A histidine, set among leucines, isoleucines and a few glutamates, marks the site studied here. The target is a gamma-glutamylcyclotransferase AIG2-like domain-containing protein from Bacteroidota, possibly just one domain of it, and the binder is an 89-residue minibinder. Every structure, and every gain, loss or tie in binding, is computed rather than measured.

Target: MLRSRLEKRVGTVDDLGNAMLSGHKIFFNKISSTDGTGKANIISYEEENVMGVVYSLTAEQIDILDKSEGGYNRITILVMLNNNLVEMETYIAKANRINNELLPTKEYRQYLIDGASEHVFPQDYIEMFNTHETSD

Starting binder: MRLYKYRYQTPEGEWRSIYFGVAKEEDGYVLKIQYIDPKKPPRYEPKIIRARTRDELLREAREFFREIGMSEEDVEAVLRIITEDLDRQ

Folding the sequences together gives this model.
Amino acid sequence: MLRSRLEKRVGTVDDLGNAMLSGHKIFFNKISSTDGTGKANIISYEEENVMGVVYSLTAEQIDILDKSEGGYNRITILVMLNNNLVEMETYIAKANRINNELLPTKEYRQYLIDGASEHVFPQDYIEMFNTHETSD
Amino acid sequence: MRLYKYRYQTPEGEWRSIYFGVAKEEDGYVLKIQYIDPKKPPRYEPKIIRARTRDELLREAREFFREIGMSEEDVEAVLRIITEDLDRQ
Repeated sequence: MLRSRLEKRVGTVDDLGNAMLSGHKIFFNKISSTDGTGKANIISYEEENVMGVVYSLTAEQIDILDKSEGGYNRITILVMLNNNLVEMETYIAKANRINNELLPTKEYRQYLIDGASEHVFPQDYIEMFNTHETSD
Repeated sequence: MRLYKYRYQTPEGEWRSIYFGVAKEEDGYVLKIQYIDPKKPPRYEPKIIRARTRDELLREAREFFREIGMSEEDVEAVLRIITEDLDRQ
């Protein structure tokens, strides 16, 4: 998530750097309660990796974020951060909110591209988002 | 910490994968395992094994690997990866 969007929701956070979740892929298959389009979700997928950014949040900030992440469950995962395998939490779409025929909007896709760019993710990874089909 | 992947087949014929890493700590050892059971709904549970000695670590790891459906051949292979990694640290 783009740092500025996160801080707008929960206040100042600490950016702990880039991390990689092995054996998973991002899909846009979580239905938005706002406009019915596809939002990001992480699915187990052999030979693929998900790159992300780790932020440190207080318990109070996490409570606020949980309220804004309707349609997701918060789960614990292991990611590679700074050459260490670290426990952290992420959001996974509830089963009843998944629809594999959904597409993201261009605006939503751009938020992911911007977040990836500001953290200097590999260009090949960013290009995957640029070529993803959108609803508009 | 180096990340290892191991793919194995359960007795029921299902293919599964784990991702894992092992490290020495000041007072012992830690083995961290990302295990994803593909059953519906997917069970998504990290397994963290901490032990004071290598022998304890390997004993607990062997029990867990058997629990998630590894054959004895697969258990031995993964334990070898773990011990070889620890020897390099």

Each candidate adds swaps to the parent sequence, the best binder so far.

Is S17N+Y44V predicted to strengthen the binder's hold? Binder Ser17 hydrogen-bonds to target Glu46, while binder Tyr44 hydrogen-bonds to target His24 and lies against it, Ile75 and Ile77.

Result: No, predicted binding stays roughly where it was, and the parent stands. Asn17 keeps the hydrogen bond, Val44 reaches only target His24, and binder Lys5 loses its salt bridge to target Glu46. The tyrosine's wider reach appears dispensable here.

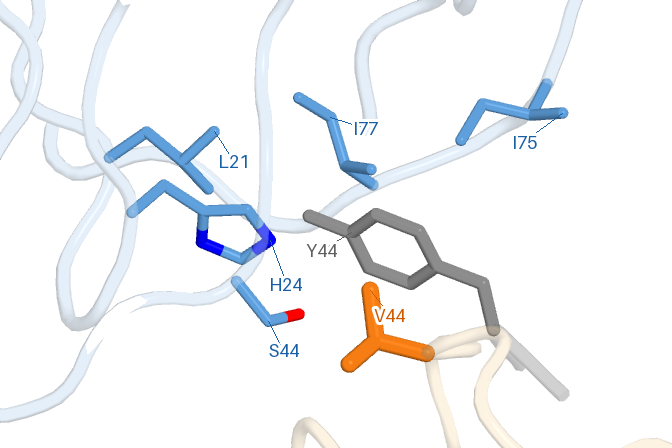
Y44V near target His24, Ile75 and Ile77, with the old side chain gray, the new one orange and target residues blue. Each close-up shows one of several predicted models, with close polar atoms joined by dashes; the text goes by what most predictions agree on, which may be fewer bonds.

How would you describe the predicted impact of F20L+I33W+Q34L? Binder Phe20 grazes target Leu85 and binder Ile33 grazes target Leu78. Binder Gln34 rests on that Leu78 and hydrogen-bonds to its backbone.

Result: Strongly negative, most likely, so the parent stays. No reliable binding arrangement emerges. Leucine cannot make the side-chain hydrogen bond and tryptophan may crowd the binder's fold, but the effects cannot be separated.

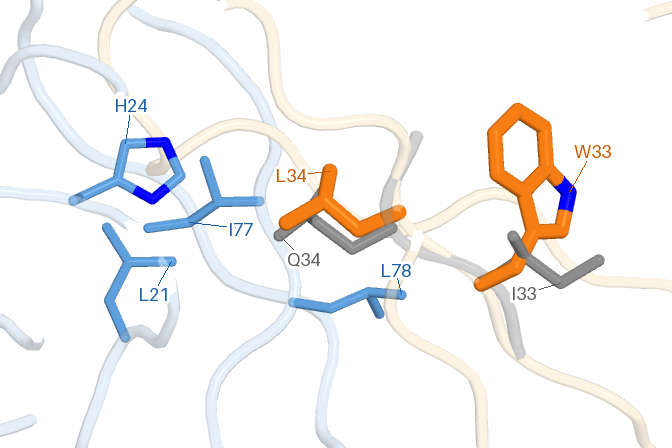
Q34L and I33W, overlaid on the parent's pose, near target His24, Ile77 and Leu78.

Would Y19H+Q34Y+Y44F be expected to bind less well than the parent sequence? Binder Tyr19 covers target Ser22 and Gly23, Gln34 meets target Leu78, and Tyr44 hydrogen-bonds to target His24.

Result: Yes, far less well in the prediction, and it is dropped. Its placement is uncertain. A more polar ring at 19, added bulk at 34 or the missing hydroxyl at 44 could each contribute.

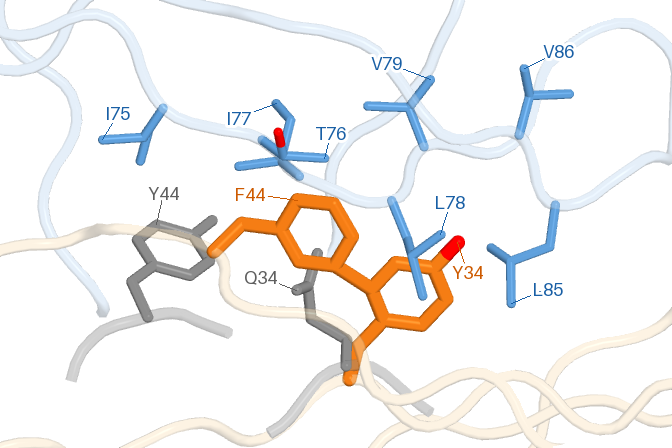
Y44F and Q34Y, overlaid on the parent's pose, near target Ile75, Ile77 and Leu78.

Does M1I+Q34R+P46R tighten the modelled grip? Binder Met1 touches target Leu85 and forms a backbone hydrogen bond with target Asn83. Binder Gln34 meets target Leu78, and binder Pro46 sits on target Thr76, Ile77 and Leu78.

Result: No, predicted binding gets much weaker, and the parent is kept. The complex cannot be modelled with confidence. Two long, charged arginines plausibly suit this largely nonpolar patch poorly.

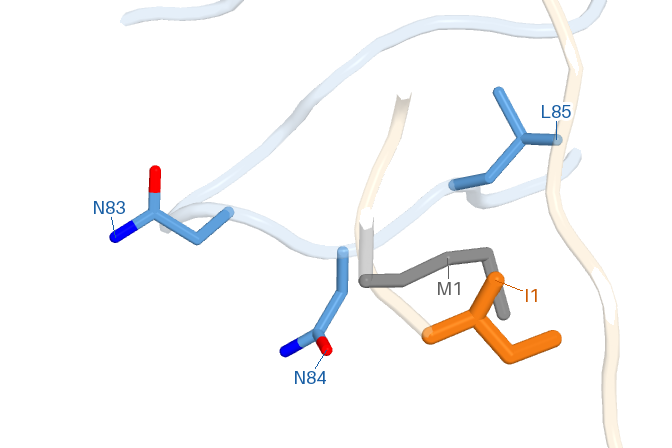
M1I beside target Asn83, Asn84 and Leu85.

What is the expected effect of F20W+G21M? Both original binder residues lie in the second strand and only brush target Leu85.

Result: Very negative, most likely, so neither swap is retained. The binder finds no convincing position. Both swaps add bulk, perhaps more than the fold or the interface can accommodate.

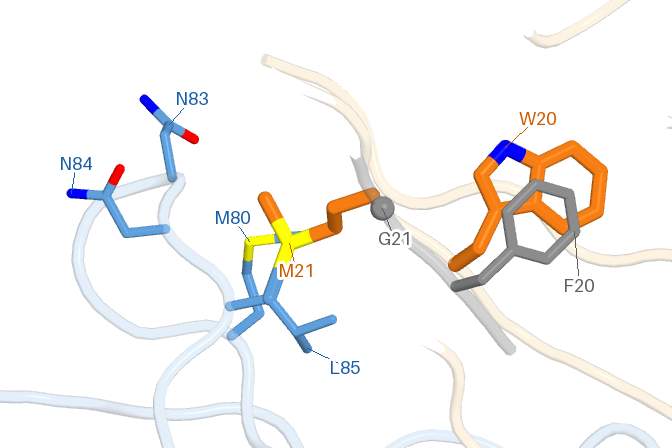
G21M and F20W near target Met80 and Leu85.

Is Q34I+I36H predicted to bind less well than its parent? Binder Gln34 has its hydrogen bond to the target Leu78 backbone, and binder Ile36 leans on target His24.

Result: No, about as well in the prediction, and the parent remains. Ile34 still touches target Leu78, while His36 just skims target Glu46. Binder Tyr44 trades its hydrogen bond to target His24 and its Ile75 contact for target Gly23 and Ser44, and binder Lys5 loses its bridge to target Glu46. Gains may offset losses, and the Gln34 hydrogen bond looks optional.

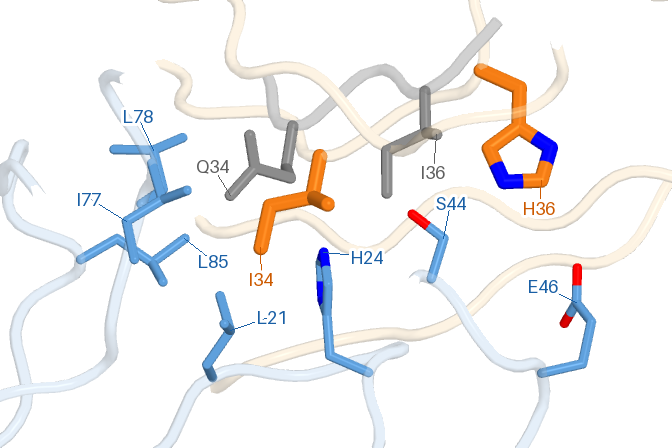
Q34I and I36H near target His24, Glu46 and Leu78.

Should L3N+K5H+Q34L strengthen predicted binding? Binder Leu3 nestles against target Met80 and Leu85, Lys5 forms salt bridges with target Glu46 and Glu47, and Gln34 meets target Leu78.

Result: No, it is computed to weaken greatly, and the parent holds. No dependable complex forms. Asparagine puts a polar group against greasy residues, and mostly neutral histidine is a poor partner for glutamates, so either may be costly.

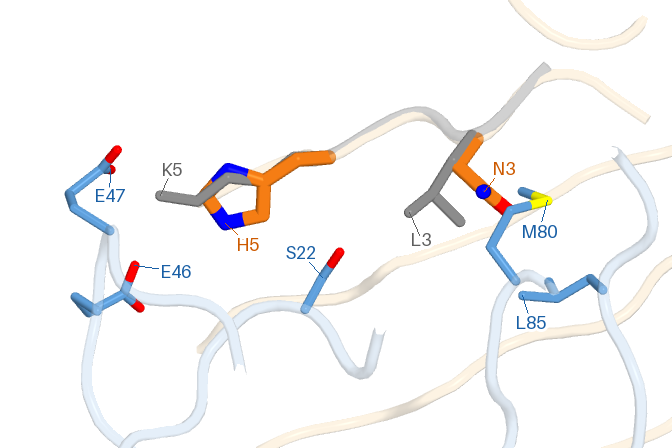
L3N and K5H, overlaid on the parent's pose, near target Glu46, Glu47, Met80 and Leu85.

How would you rate the predicted impact of L3F+Y19F? Binder Leu3 contacts target Met80 and Leu85, and binder Tyr19 lies over target Ser22 and Gly23.

Result: Heavily negative, most likely, and the pair is discarded. The model cannot settle on an interface. A rigid ring may fit badly at 3, or the hydroxyl at 19 may matter, and this candidate cannot tell which.

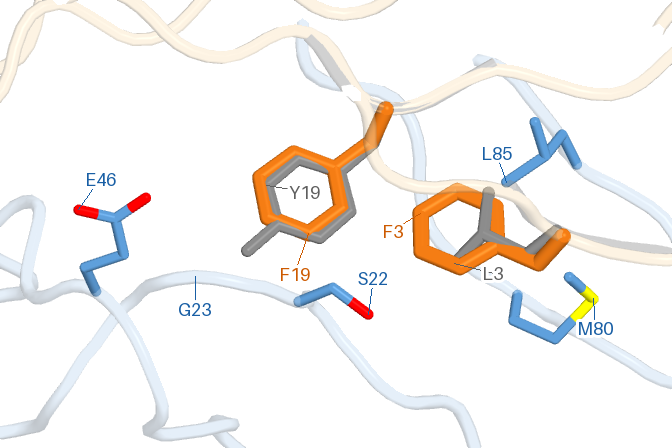
L3F and Y19F near target Ser22, Gly23, Met80 and Leu85.

Would Y19A+P46D be expected to bind less well than the parent? Binder Tyr19 covers target Ser22 and Gly23, and binder Pro46 rests along target Thr76 to Leu78.

Result: Yes, far less well by prediction, so the parent continues. The docking is unreliable. Alanine removes a broad ring and aspartate brings charge to a mostly nonpolar strand, both plausible penalties.

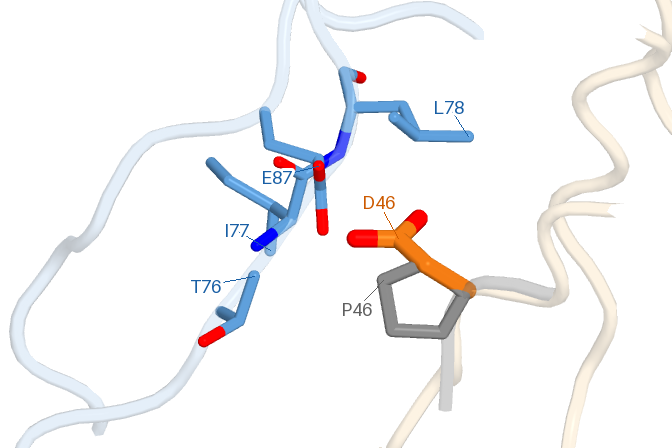
P46D, overlaid on the parent's pose, near target Thr76, Ile77, Leu78 and Glu87.

Does Y19F+G21A+P41A strengthen the predicted hold? Binder Tyr19 sits on target Ser22 and Gly23, Gly21 hardly reaches target Leu85, and Pro41 has no lasting target contact.

Result: Yes, predicted binding strengthens, and this becomes the parent sequence. Phe19 keeps the tyrosine's contacts, Ala21 settles against target Leu85, and Ala41 stays clear. Binder Met1 gains contact with target Asn84, and Ser17 nestles against target Glu46. The new methyl at 21 may fill a small gap, though no swap is isolated. Since Phe19 is tolerated here, suspicion for the L3F+Y19F loss shifts toward L3F.

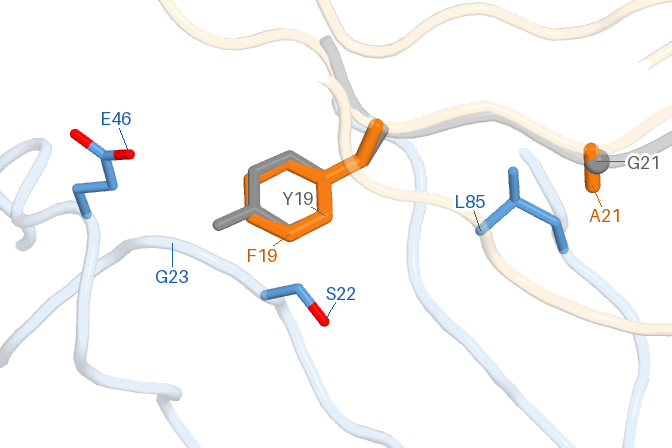
Y19F and G21A near target Ser22, Gly23 and Leu85.

What impact would you predict for Q9K+P46V? Binder Gln9 makes no consistent target contact, while binder Pro46 touches target Thr76, Ile77 and Leu78.

Result: Positive, most likely, and both swaps carry forward. Lys9 stays off the target, and Val46 lies against target Ile77 and Leu78. Binder Lys32 gains a salt bridge to target Glu87, Gln34 leaves target Leu78 to hydrogen-bond with the Ser22 backbone, and Ile36 leaves target His24. Valine suits a strand better than proline does, which may allow this rearrangement, but Lys9 could also contribute.

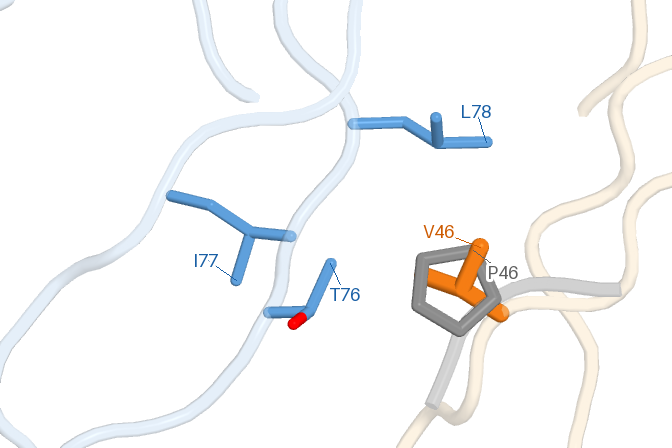
P46V against target Thr76, Ile77 and Leu78.

Is Y44Q+R50K expected to bind less well than the parent sequence? Binder Tyr44 now lies against target Gly23, His24 and Ser44, with a hydrogen bond involving backbone at Ser44. Binder Arg50 grazes target Glu87.

Result: Yes, much less well in the prediction, and it is set aside. No trustworthy pose appears. Since valine was tolerated at 44 earlier, lost nonpolar character is a likelier cause than lost size, though R50K is not cleared.

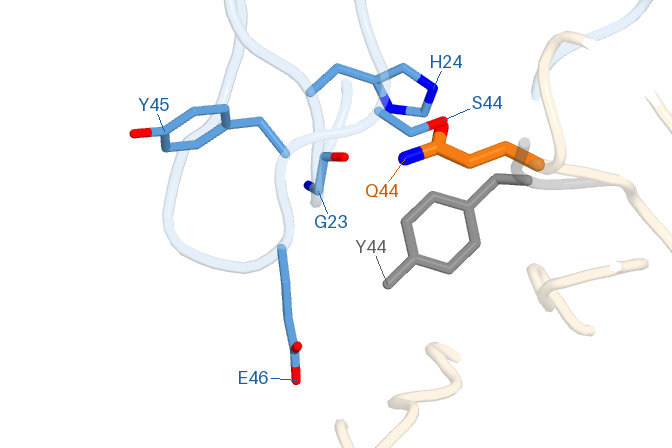
Y44Q, overlaid on the parent's pose, near target Gly23, His24 and Ser44.

Is S17A+P42G predicted to strengthen the grip? Binder Ser17 touches and hydrogen-bonds to target Glu46, and binder Pro42 brushes target Ser44.

Result: Yes, modelled binding strengthens, giving a new parent sequence. Ala17 touches target Glu46 without the hydrogen bond, and Gly42 still only brushes target Ser44. Binder Arg7, Arg43 and Val46 gain contacts with target Glu46, Ile75 and Thr76, respectively. A smaller side chain at 17 may admit Arg7, or a more flexible loop may seat better.

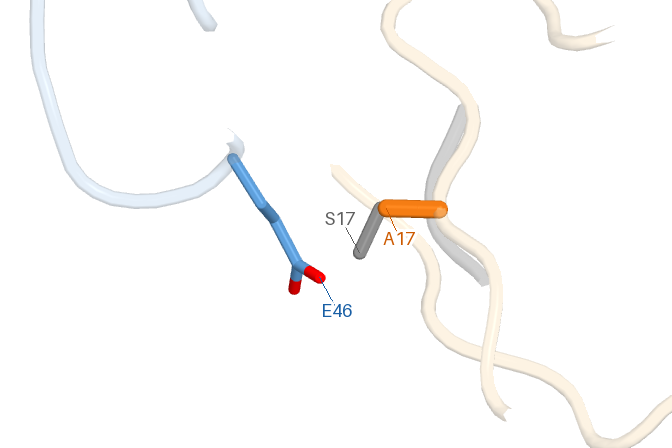
S17A beside target Glu46.

How would you describe the computed effect of F19Y+Q34R+Y44K? Binder Phe19 covers target Ser22 and Gly23, Gln34 hydrogen-bonds to the target Ser22 backbone, and Tyr44 rests on target Gly23, His24 and Ser44.

Result: Strongly negative, most likely, leaving the parent unchanged. The binder's position becomes doubtful. Tyr19 was compatible with the starting interface, so the two new positive charges are the likelier causes.

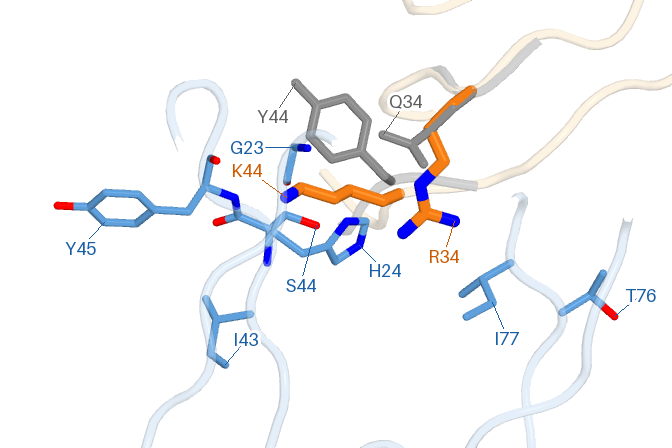
Q34R and Y44K, overlaid on the parent's pose, near target Gly23, His24, Ser44 and Ile77.

Would L3M+F19L be predicted to bind less well than its parent? Binder Leu3 touches target Leu85, and binder Phe19 lies across target Ser22 and Gly23.

Result: Yes, far less well by computation, and it is not kept. No credible complex emerges, although both swaps stay hydrophobic. Shape may matter, since a flat ring can lie close over a glycine in a way leucine cannot.

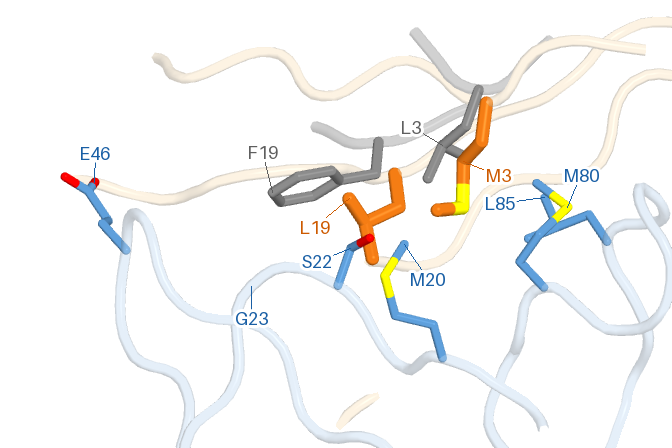
L3M and F19L near target Ser22, Gly23, Met80 and Leu85.

Does K5R+A21T strengthen the predicted hold? Binder Lys5 bridges to target Glu46 and Glu47, and binder Ala21 fits against target Leu85.

Result: No, predicted binding gets much weaker, and the parent stands. The model yields no secure placement, so contacts cannot explain the loss. Arginine keeps the charge but changes its geometry, and threonine may be too large or polar at 21.

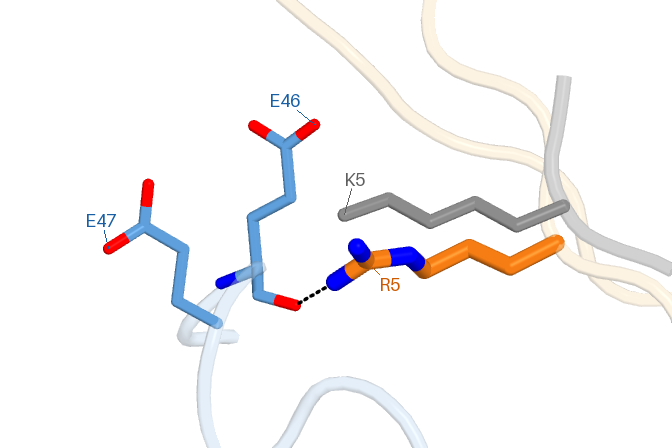
K5R beside target Glu46 and Glu47.

The best design overall carries Q9K+S17A+Y19F+G21A+P41A+P42G+P46V. It is predicted to bind far better than the start, with a confidently modelled interface.

Final binder: MRLYKYRYKTPEGEWRAIFFAVAKEEDGYVLKIQYIDPKKAGRYEVKIIRARTRDELLREAREFFREIGMSEEDVEAVLRIITEDLDRQ

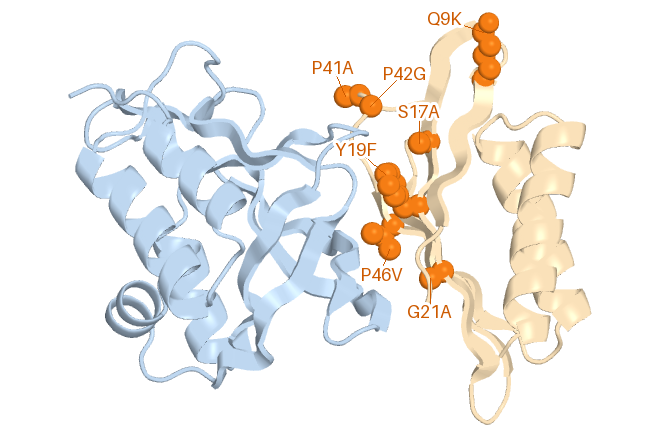
The final complex, with the target pale blue, the binder pale orange and side chains that differ from the start as orange spheres.

The predictions favor a binder that covers this target's nonpolar strands with closely fitted side chains and meets its glutamates with positive charge. Target Leu85 is served by binder Met1, Leu3 and a small Ala21, and target Thr76 to Leu78 by a compact, nonpolar Val46. Target Ser22 and Gly23 suit a six-membered aromatic ring at binder position 19, with Gln34 hydrogen-bonding alongside. Target His24 takes tyrosine at binder position 44, or valine in one candidate. Binder Lys5 and Arg7 pair with target Glu46, Lys5 also with Glu47, and Lys32 with Glu87, while alanine suffices at binder position 17.

The predictions disfavor charge at binder positions 34, 44 and 46, anything larger than alanine at 21, loss of the benzene ring at 19, and replacement of Leu3 or Lys5. Because every candidate combines swaps, these preferences are inferences and remain tentative for any single position.